Designing a minibinder against a Nocardioides DUF4429 domain-containing protein

The surface this binder covers is a patch of strands and neighbouring loops on a DUF4429 domain-containing protein from unclassified Nocardioides, where aromatic and aliphatic side chains mix with several acidic ones. The binder has 68 residues and initially lays its first helix across the patch.

Target sequence: MAADATECDWRATDPVTGEFRTRQERTDALVFIERVELLSQVGTGYAEVSLAGRVFPMLALSFSGDNGVVHQFASAERTLLLRGGGSVNGDVAVEVPILEGSHPFTGDFVSTARRARKIVEDFVAGVEPASLGQWDEL

Starting binder: PERTEGLVQALLIAARAVGMDDITLDDLISFDDDEVRDFLRELLGPDYPEDKIDARIARVRESARAYR

Modelled complex:
Amino acid sequence: MAADATECDWRATDPVTGEFRTRQERTDALVFIERVELLSQVGTGYAEVSLAGRVFPMLALSFSGDNGVVHQFASAERTLLLRGGGSVNGDVAVEVPILEGSHPFTGDFVSTARRARKIVEDFVAGVEPASLGQWDEL
Amino acid sequence: PERTEGLVQALLIAARAVGMDDITLDDLISFDDDEVRDFLRELLGPDYPEDKIDARIARVRESARAYR
């Protein structure tokens, strides 16, 4: 329950250089959450996270400004996108960082950056991804 | 419903997550059907059903067209 610190495996944009670092970190969840908050202060970022010792499920957070996109990798074969909450019109494309580059997504899959961050923060706190929102499978 | 939006990017993320670090976006975009099949076999493992791989090849190639 509340006494257990959840460890997670993660990699994320370096807030100083802006480069996505491929080296995986294993830390308690608070360290990951602090990195995401630091990237939020920078205004853009990309992060991947799973619970320690597990490759899947993995969430990937992409955000730029107030716009965020969340991937869920339930397994190597099952990828899902968090359905947007309507903050961005479905015919508008938003570019967000992914890995070392970027990719456009329609508003159908764009959430506020705050919602997107909360999704991944709740995930590392142990909440099952299916309960965090509506997901569309690719 | 079948979706291809961002599928190539998602596959690249998944591939790196399982240790296939040599694959690039440019690789995935340029793969022909046989190369996509080999990639999916490596990603999903030797026991993954071939009929499901066949179904996914077309979706991967469709997603790749967005980059050309």

All structures and binding effects here are computed, and only experiments could confirm them. Each step modifies the reference, meaning the best design so far. Edited residues always belong to the binder, and the partners they contact belong to the target.

Step 1. We begin with leucine in place of Arg3, Ala10 and Arg59, and phenylalanine in place of Tyr48. Arg3 forms a salt bridge with target Asp136, Ala10 sits against Phe73 and Thr79, Arg59 hydrogen-bonds to the Leu138 backbone, and Tyr48 touches Glu77. The edits are predicted to destabilize the complex greatly and are dropped. No reliable binding arrangement emerges; lost polar contacts or crowding at position 10 could be responsible.

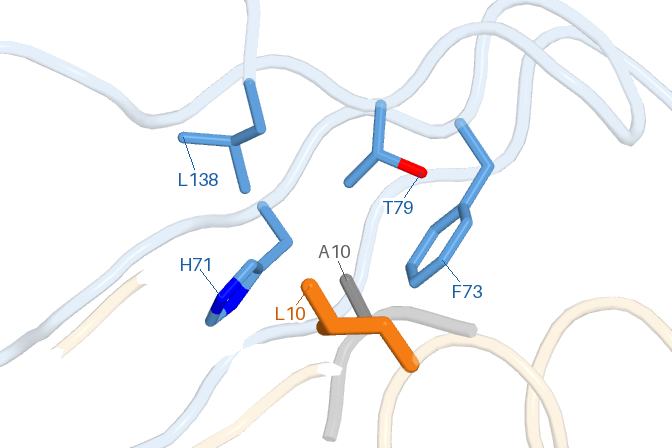
Leucine in place of Ala10 near target His71, Phe73, Thr79 and Leu138, with the old side chain gray, the new one orange and target residues blue. Here and below, any dashes link polar atoms that lie close in one sampled model; the description keeps to bonds found in a majority of the models.

Step 2. Helix 1 takes isoleucine in place of Gln9 and Ala17, tryptophan in place of Ala10, and tyrosine in place of Arg16. Gln9 touches target Ile98 and His103, Ala17 meets Met58, Ala10 faces Phe73, and Arg16 pairs with Glu100. Predicted affinity decreases sharply, so the reference stays. The binder cannot be placed with confidence, perhaps because the added bulk keeps the helix from seating.

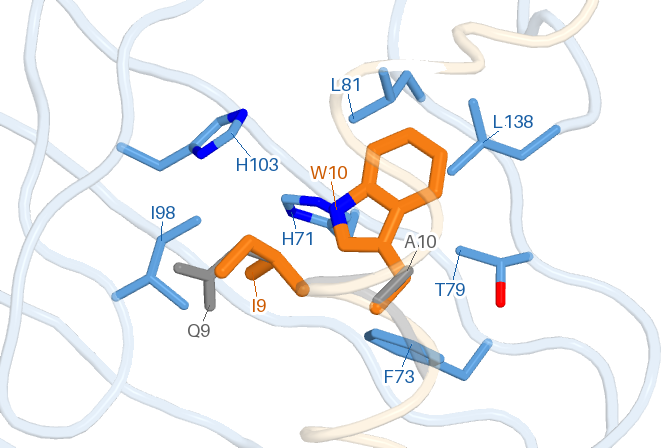
Tryptophan in place of Ala10 and isoleucine in place of Gln9, overlaid on the reference pose near target Phe73, Thr79, Ile98 and His103.

Step 3. Asparagine goes in place of Arg3, a loop residue that lies against target Phe109 and Leu138 and pairs with Asp136. This has essentially no effect on modelled binding and is not kept. Asn3 only grazes Phe109, Glu137 and Leu138, while binder Glu5 gains packing against Thr106. The salt bridge seems dispensable.

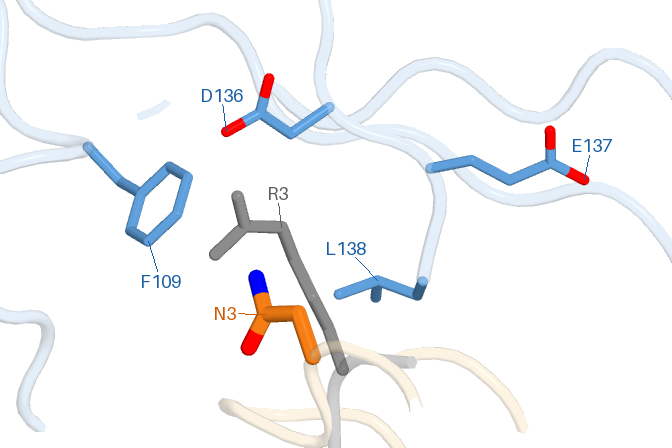
Asparagine in place of Arg3, with target Phe109, Asp136, Glu137 and Leu138.

Step 4. Next is alanine in place of Val18, which rests on target Phe56 from helix 1. Predicted affinity is compromised, and valine stays. Alanine makes no lasting contact, and the bridge from binder Arg3 to Asp136 also disappears. A lone methyl group is probably too short to reach the ring.

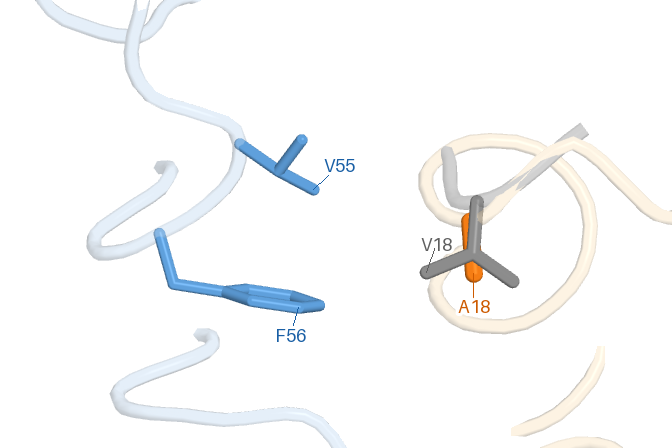
Alanine in place of Val18, with target Val55 and Phe56.

Step 5. This step combines lysine in place of Arg3, arginine in place of Val18, alanine in place of Leu44 and tyrosine in place of Arg56. The originals contact, respectively, target Asp136, Phe56, the Ala76–Glu77 loop and the Glu77 backbone. Swap these in and the binder is predicted to end up far weaker, so none is kept. No convincing pose results. A charge beside Phe56 is one possible cause among several.

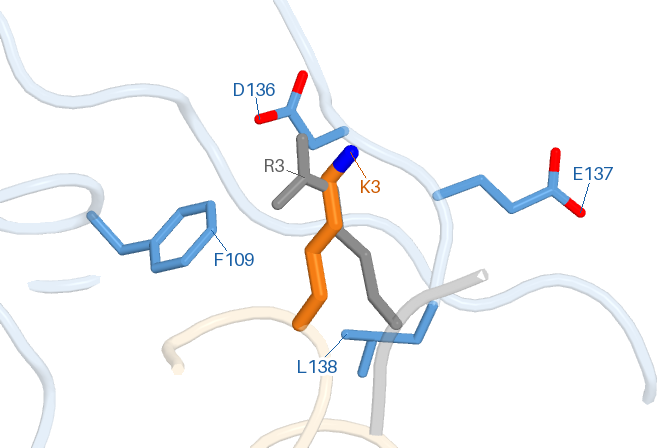
Lysine in place of Arg3, overlaid on the reference pose near target Phe109, Asp136, Glu137 and Leu138.

Step 6. Histidine goes in place of Gln9, the helix 1 residue against target Ile98 and His103. With this edit, the reference is expected to be outperformed, and the variant becomes the new reference. His9 keeps both partners, and its flat ring may fit them better than a flexible amide. The gain comes despite lost contacts from binder Arg3, Ile13 and Arg16 to target Asp136, Ile98 and Leu99, respectively.

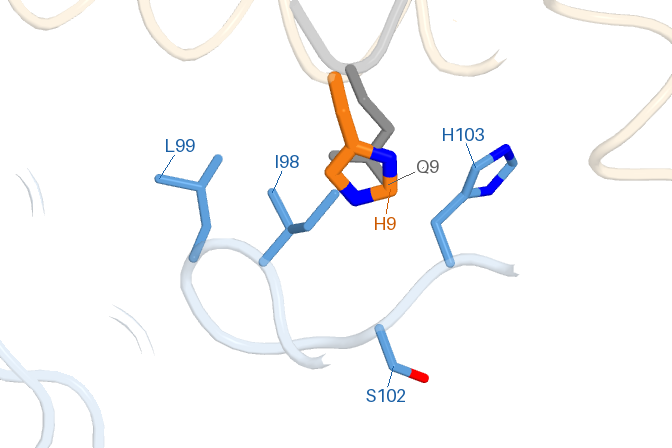
Histidine in place of Gln9, with target Ile98, Leu99, Ser102 and His103.

Step 7. Now try phenylalanine in place of Arg59, which reaches from helix 4 to hydrogen-bond with the backbone of target Leu138. The edit strongly destabilizes the modelled complex and is discarded. Phenylalanine finds no steady partner, so the binder apparently trades a polar contact for an unused hydrophobic ring.

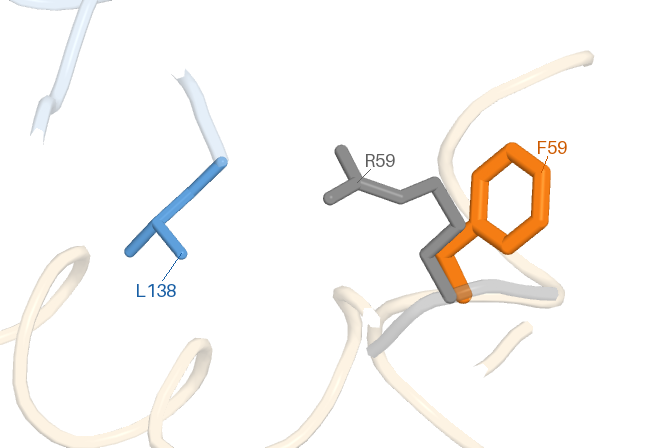
Phenylalanine in place of Arg59, with target Leu138.

Step 8. Glutamate goes in place of Lys52, a helix 4 residue with no persistent target contact. Computed affinity is roughly maintained, and the reference stays. Glutamate is equally uninvolved, which probably explains why reversing the charge matters so little.

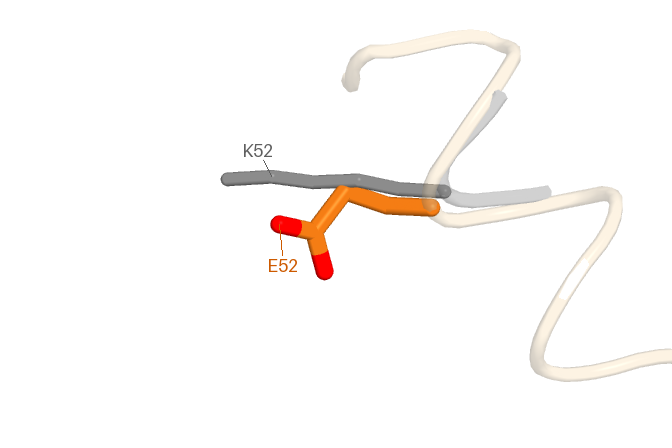
Glutamate in place of Lys52, with no target residue near enough to draw.

Step 9. Asparagine in place of Arg3 returns, now alongside His9. In this reference Arg3 hydrogen-bonds to target Thr106, pairs with Asp108 and touches Phe109. The edit has no appreciable effect on predicted binding and is not adopted. Asn3 settles against Phe109 and Leu138, and binder Ile13 regains Ile98, possibly offsetting the lost polar contacts.

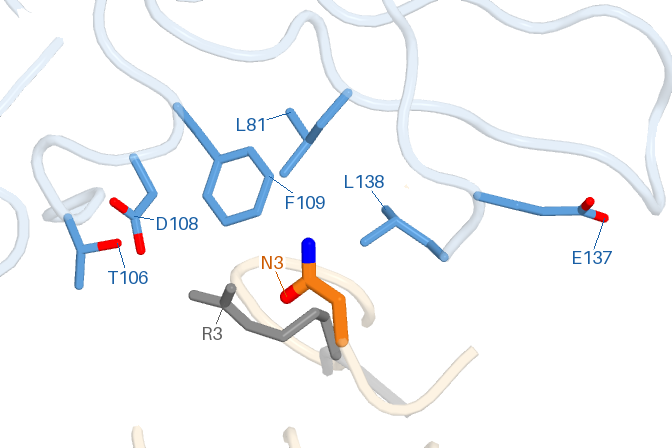
Asparagine in place of Arg3, with target Thr106, Asp108, Phe109 and Leu138.

Step 10. Methionine goes in place of Ala17, which now nestles against target Phe56 and Met58. Predicted affinity is severely compromised, so alanine stays. Methionine reaches Val55 and Phe73 as well, but binder Leu43 loses Ala76. Touching more residues need not mean a better fit: the longer side chain may wedge the surfaces apart.

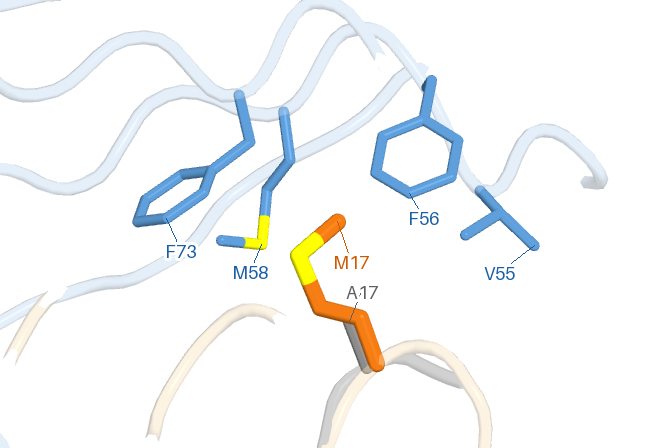
Methionine in place of Ala17, with target Val55, Phe56, Met58 and Phe73.

Step 11. Here we have glutamine in place of Arg3, phenylalanine in place of Gly6 and Ile13, and isoleucine in place of Leu7. Arg3 engages the target loop around Asp108, Gly6 skims His103 and Phe105, Ile13 lies on Phe73 and Leu99, and Leu7 meets Leu138. The result is computed to be a much weaker binder and is dropped. Its placement is uncertain, plausibly because the new rings overfill the interface.

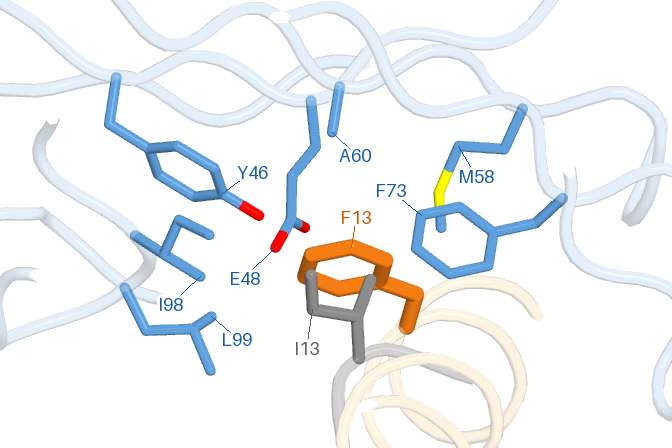
Phenylalanine in place of Ile13, with target Tyr46, Met58, Phe73, Ile98 and Leu99.

Step 12. Tryptophan goes in place of Arg59, the hydrogen-bond donor to the backbone of target Leu138. The reference is predicted to remain the better binder and is retained. Tryptophan loses that bond but does lean on Leu138, which may be why it costs less than phenylalanine.

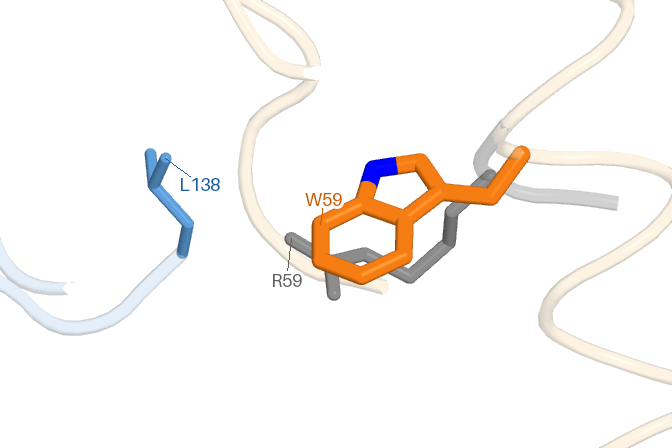
Tryptophan in place of Arg59, with target Leu138.

Step 13. The edits are lysine in place of Arg3, tyrosine in place of Ala17, and asparagine in place of Leu44 and Arg56. Arg3 pairs with target Asp108, Ala17 touches Phe56 and Met58, and the other two hold the Ala76–Glu77 loop. Together they destabilize the predicted complex and are dropped. Lys3 pairs with Asp136, and Tyr17 hydrogen-bonds to Ser50 and the Val55 backbone. However, the asparagines largely release the loop, binder Ile13 loses Leu99, and binder Tyr67 loses His103. Binder Glu5 also nears the like-charged Asp108. These costs presumably outweigh the gains.

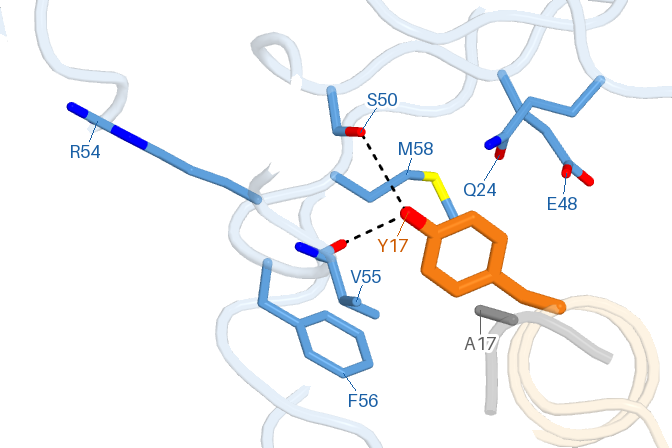
Tyrosine in place of Ala17, with target Ser50, Val55, Phe56 and Met58.

Step 14. This step puts glycine in place of Glu2, asparagine in place of Arg3, phenylalanine in place of Leu44 and alanine in place of Arg65. Glu2 and Arg65 have no steady partners, Arg3 contacts target Thr106, Asp108 and Phe109, and Leu44 meets Ala76 and Glu77 from helix 3. Predicted affinity increases, and all four edits enter the reference. Gly2 brushes Glu137, Asn3 rests on Phe109 and Leu138, Phe44 keeps leucine's partners, and Ala65 stays clear. Broader packing by the ring or less negative charge near Glu137 could help, but neither is tested separately, and Asn3 alone is neutral.

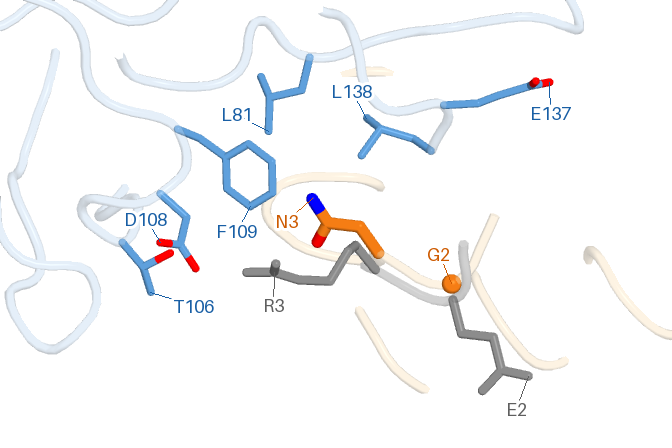
Asparagine in place of Arg3 and glycine in place of Glu2, with target Asp108, Phe109, Glu137 and Leu138.

Step 15. Lysine goes in place of Pro1, Arg16 and Arg56, with tyrosine in place of Asn3. Pro1 grazes target Glu137, Arg16 pairs with Glu100, Arg56 bonds to the Glu77 backbone, and Asn3 touches Phe109 and Leu138. The set greatly impairs modelled binding and is rejected. Tyr3 lies against Phe109 and Asp136, but the lysines make glancing contact at most, suggesting that positive charge alone cannot replace arginine's reach and hydrogen bonding.

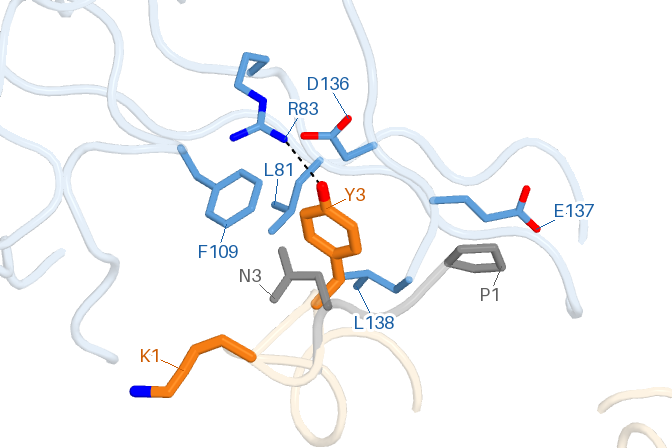
Tyrosine in place of Asn3 and lysine in place of Pro1, with target Phe109, Asp136, Glu137 and Leu138.

Step 16. Next come asparagine in place of His9 and Arg59, lysine in place of Ala10, and aspartate in place of Phe44. His9 contacts target Ile98 and His103, Arg59 now only brushes Leu138, Ala10 meets Phe73, and Phe44 covers Ala76 and Glu77. Expected affinity is heavily compromised, and the reference stands. No dependable pose is found. Lysine against Phe73 and an acid beside Glu77 are both plausible liabilities.

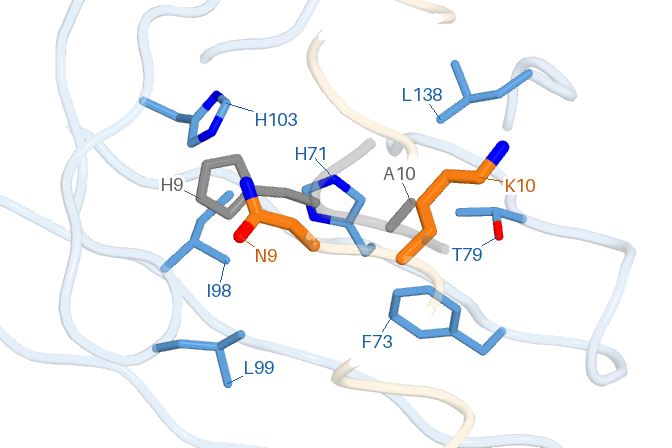
Lysine in place of Ala10 and asparagine in place of His9, with target Phe73, Thr79, Ile98 and His103.

Step 17. Glutamate goes in place of Arg59, whose contact with target Leu138 is marginal in this reference. The variant is predicted to bind much like the reference and is not kept. Glu59 has no steady partner, while binder Arg56 moves its hydrogen bond from the Glu77 backbone to that of Leu138. By now there seems little contact to lose at position 59.

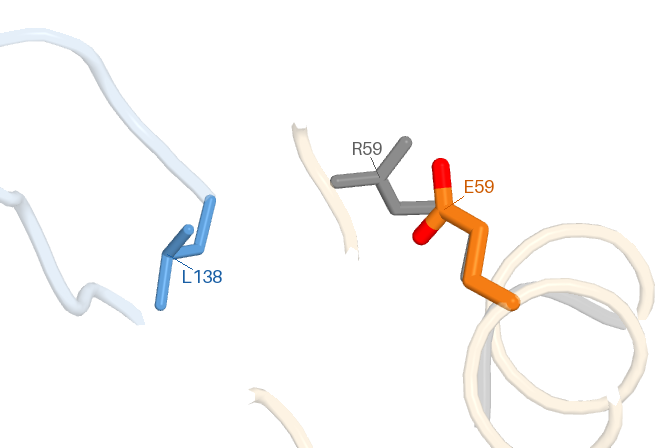
Glutamate in place of Arg59, with target Leu138.

Step 18. Proline goes in place of Phe44, which covers target Ala76 and Glu77. The reference is expected to remain the better binder, so phenylalanine stays. Proline touches only Ala76, and binder Arg56 loses its bond to Glu77. New packing by binder Ala10, Ala14 and Leu43 apparently fails to compensate, and proline may also distort helix 3.

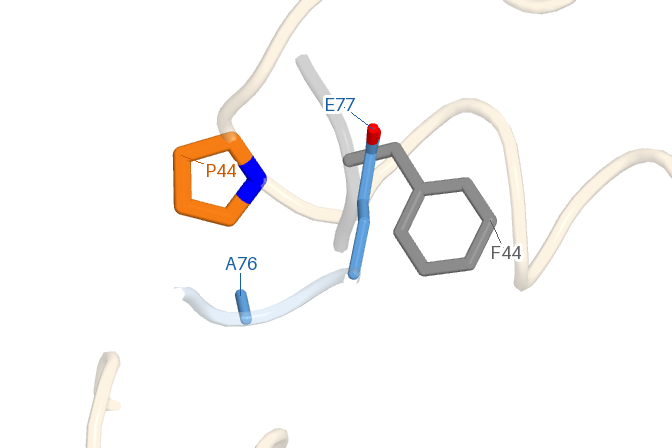
Proline in place of Phe44, with target Ala76 and Glu77.

The best design overall comes from step 14 and is predicted to bind far better than the start, with a confidently modelled interface. It carries His9 from step 6 together with Gly2, Asn3, Phe44 and Ala65.

Final binder: PGNTEGLVHALLIAARAVGMDDITLDDLISFDDDEVRDFLRELFGPDYPEDKIDARIARVRESAAAYR

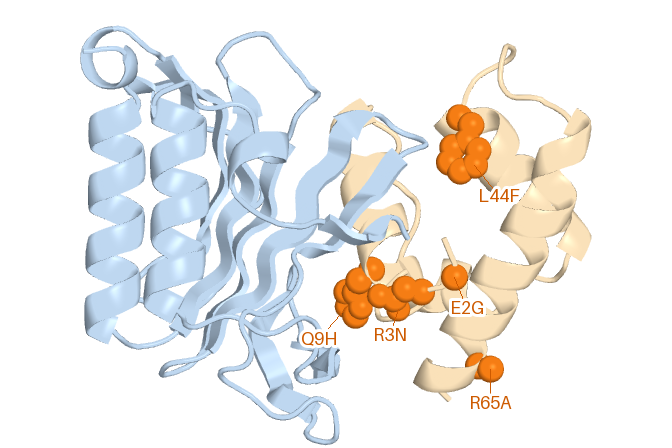
The final complex, with the target pale blue, the binder pale orange and side chains that differ from the start as orange spheres.

So what does this target want? The predictions favor a closely seated helix 1 over target Phe56, Met58, Phe73, Ile98, Leu99 and His103. On the binder, that means histidine at 9, a small residue at 17 and enough hydrophobic reach at 18, as valine provides. Ala10 and Ile13 also look worth keeping, although they change only alongside other edits.

Around that core, the models favor a large hydrophobic residue at binder position 44 against target Ala76 and Glu77, with arginines at 16 and 56 to reach Glu100 and the Glu77 backbone. Binder Glu5 and Tyr67, never edited, supply hydrogen bonds to target Thr106 and His103. Binder position 3 accepts arginine or asparagine, and 52 tolerates glutamate, as does 59 once its hydrogen bond is gone. The predictions argue against aromatics at 59, proline at 44, and piling bulk or charge into the tightly packed face of helix 1.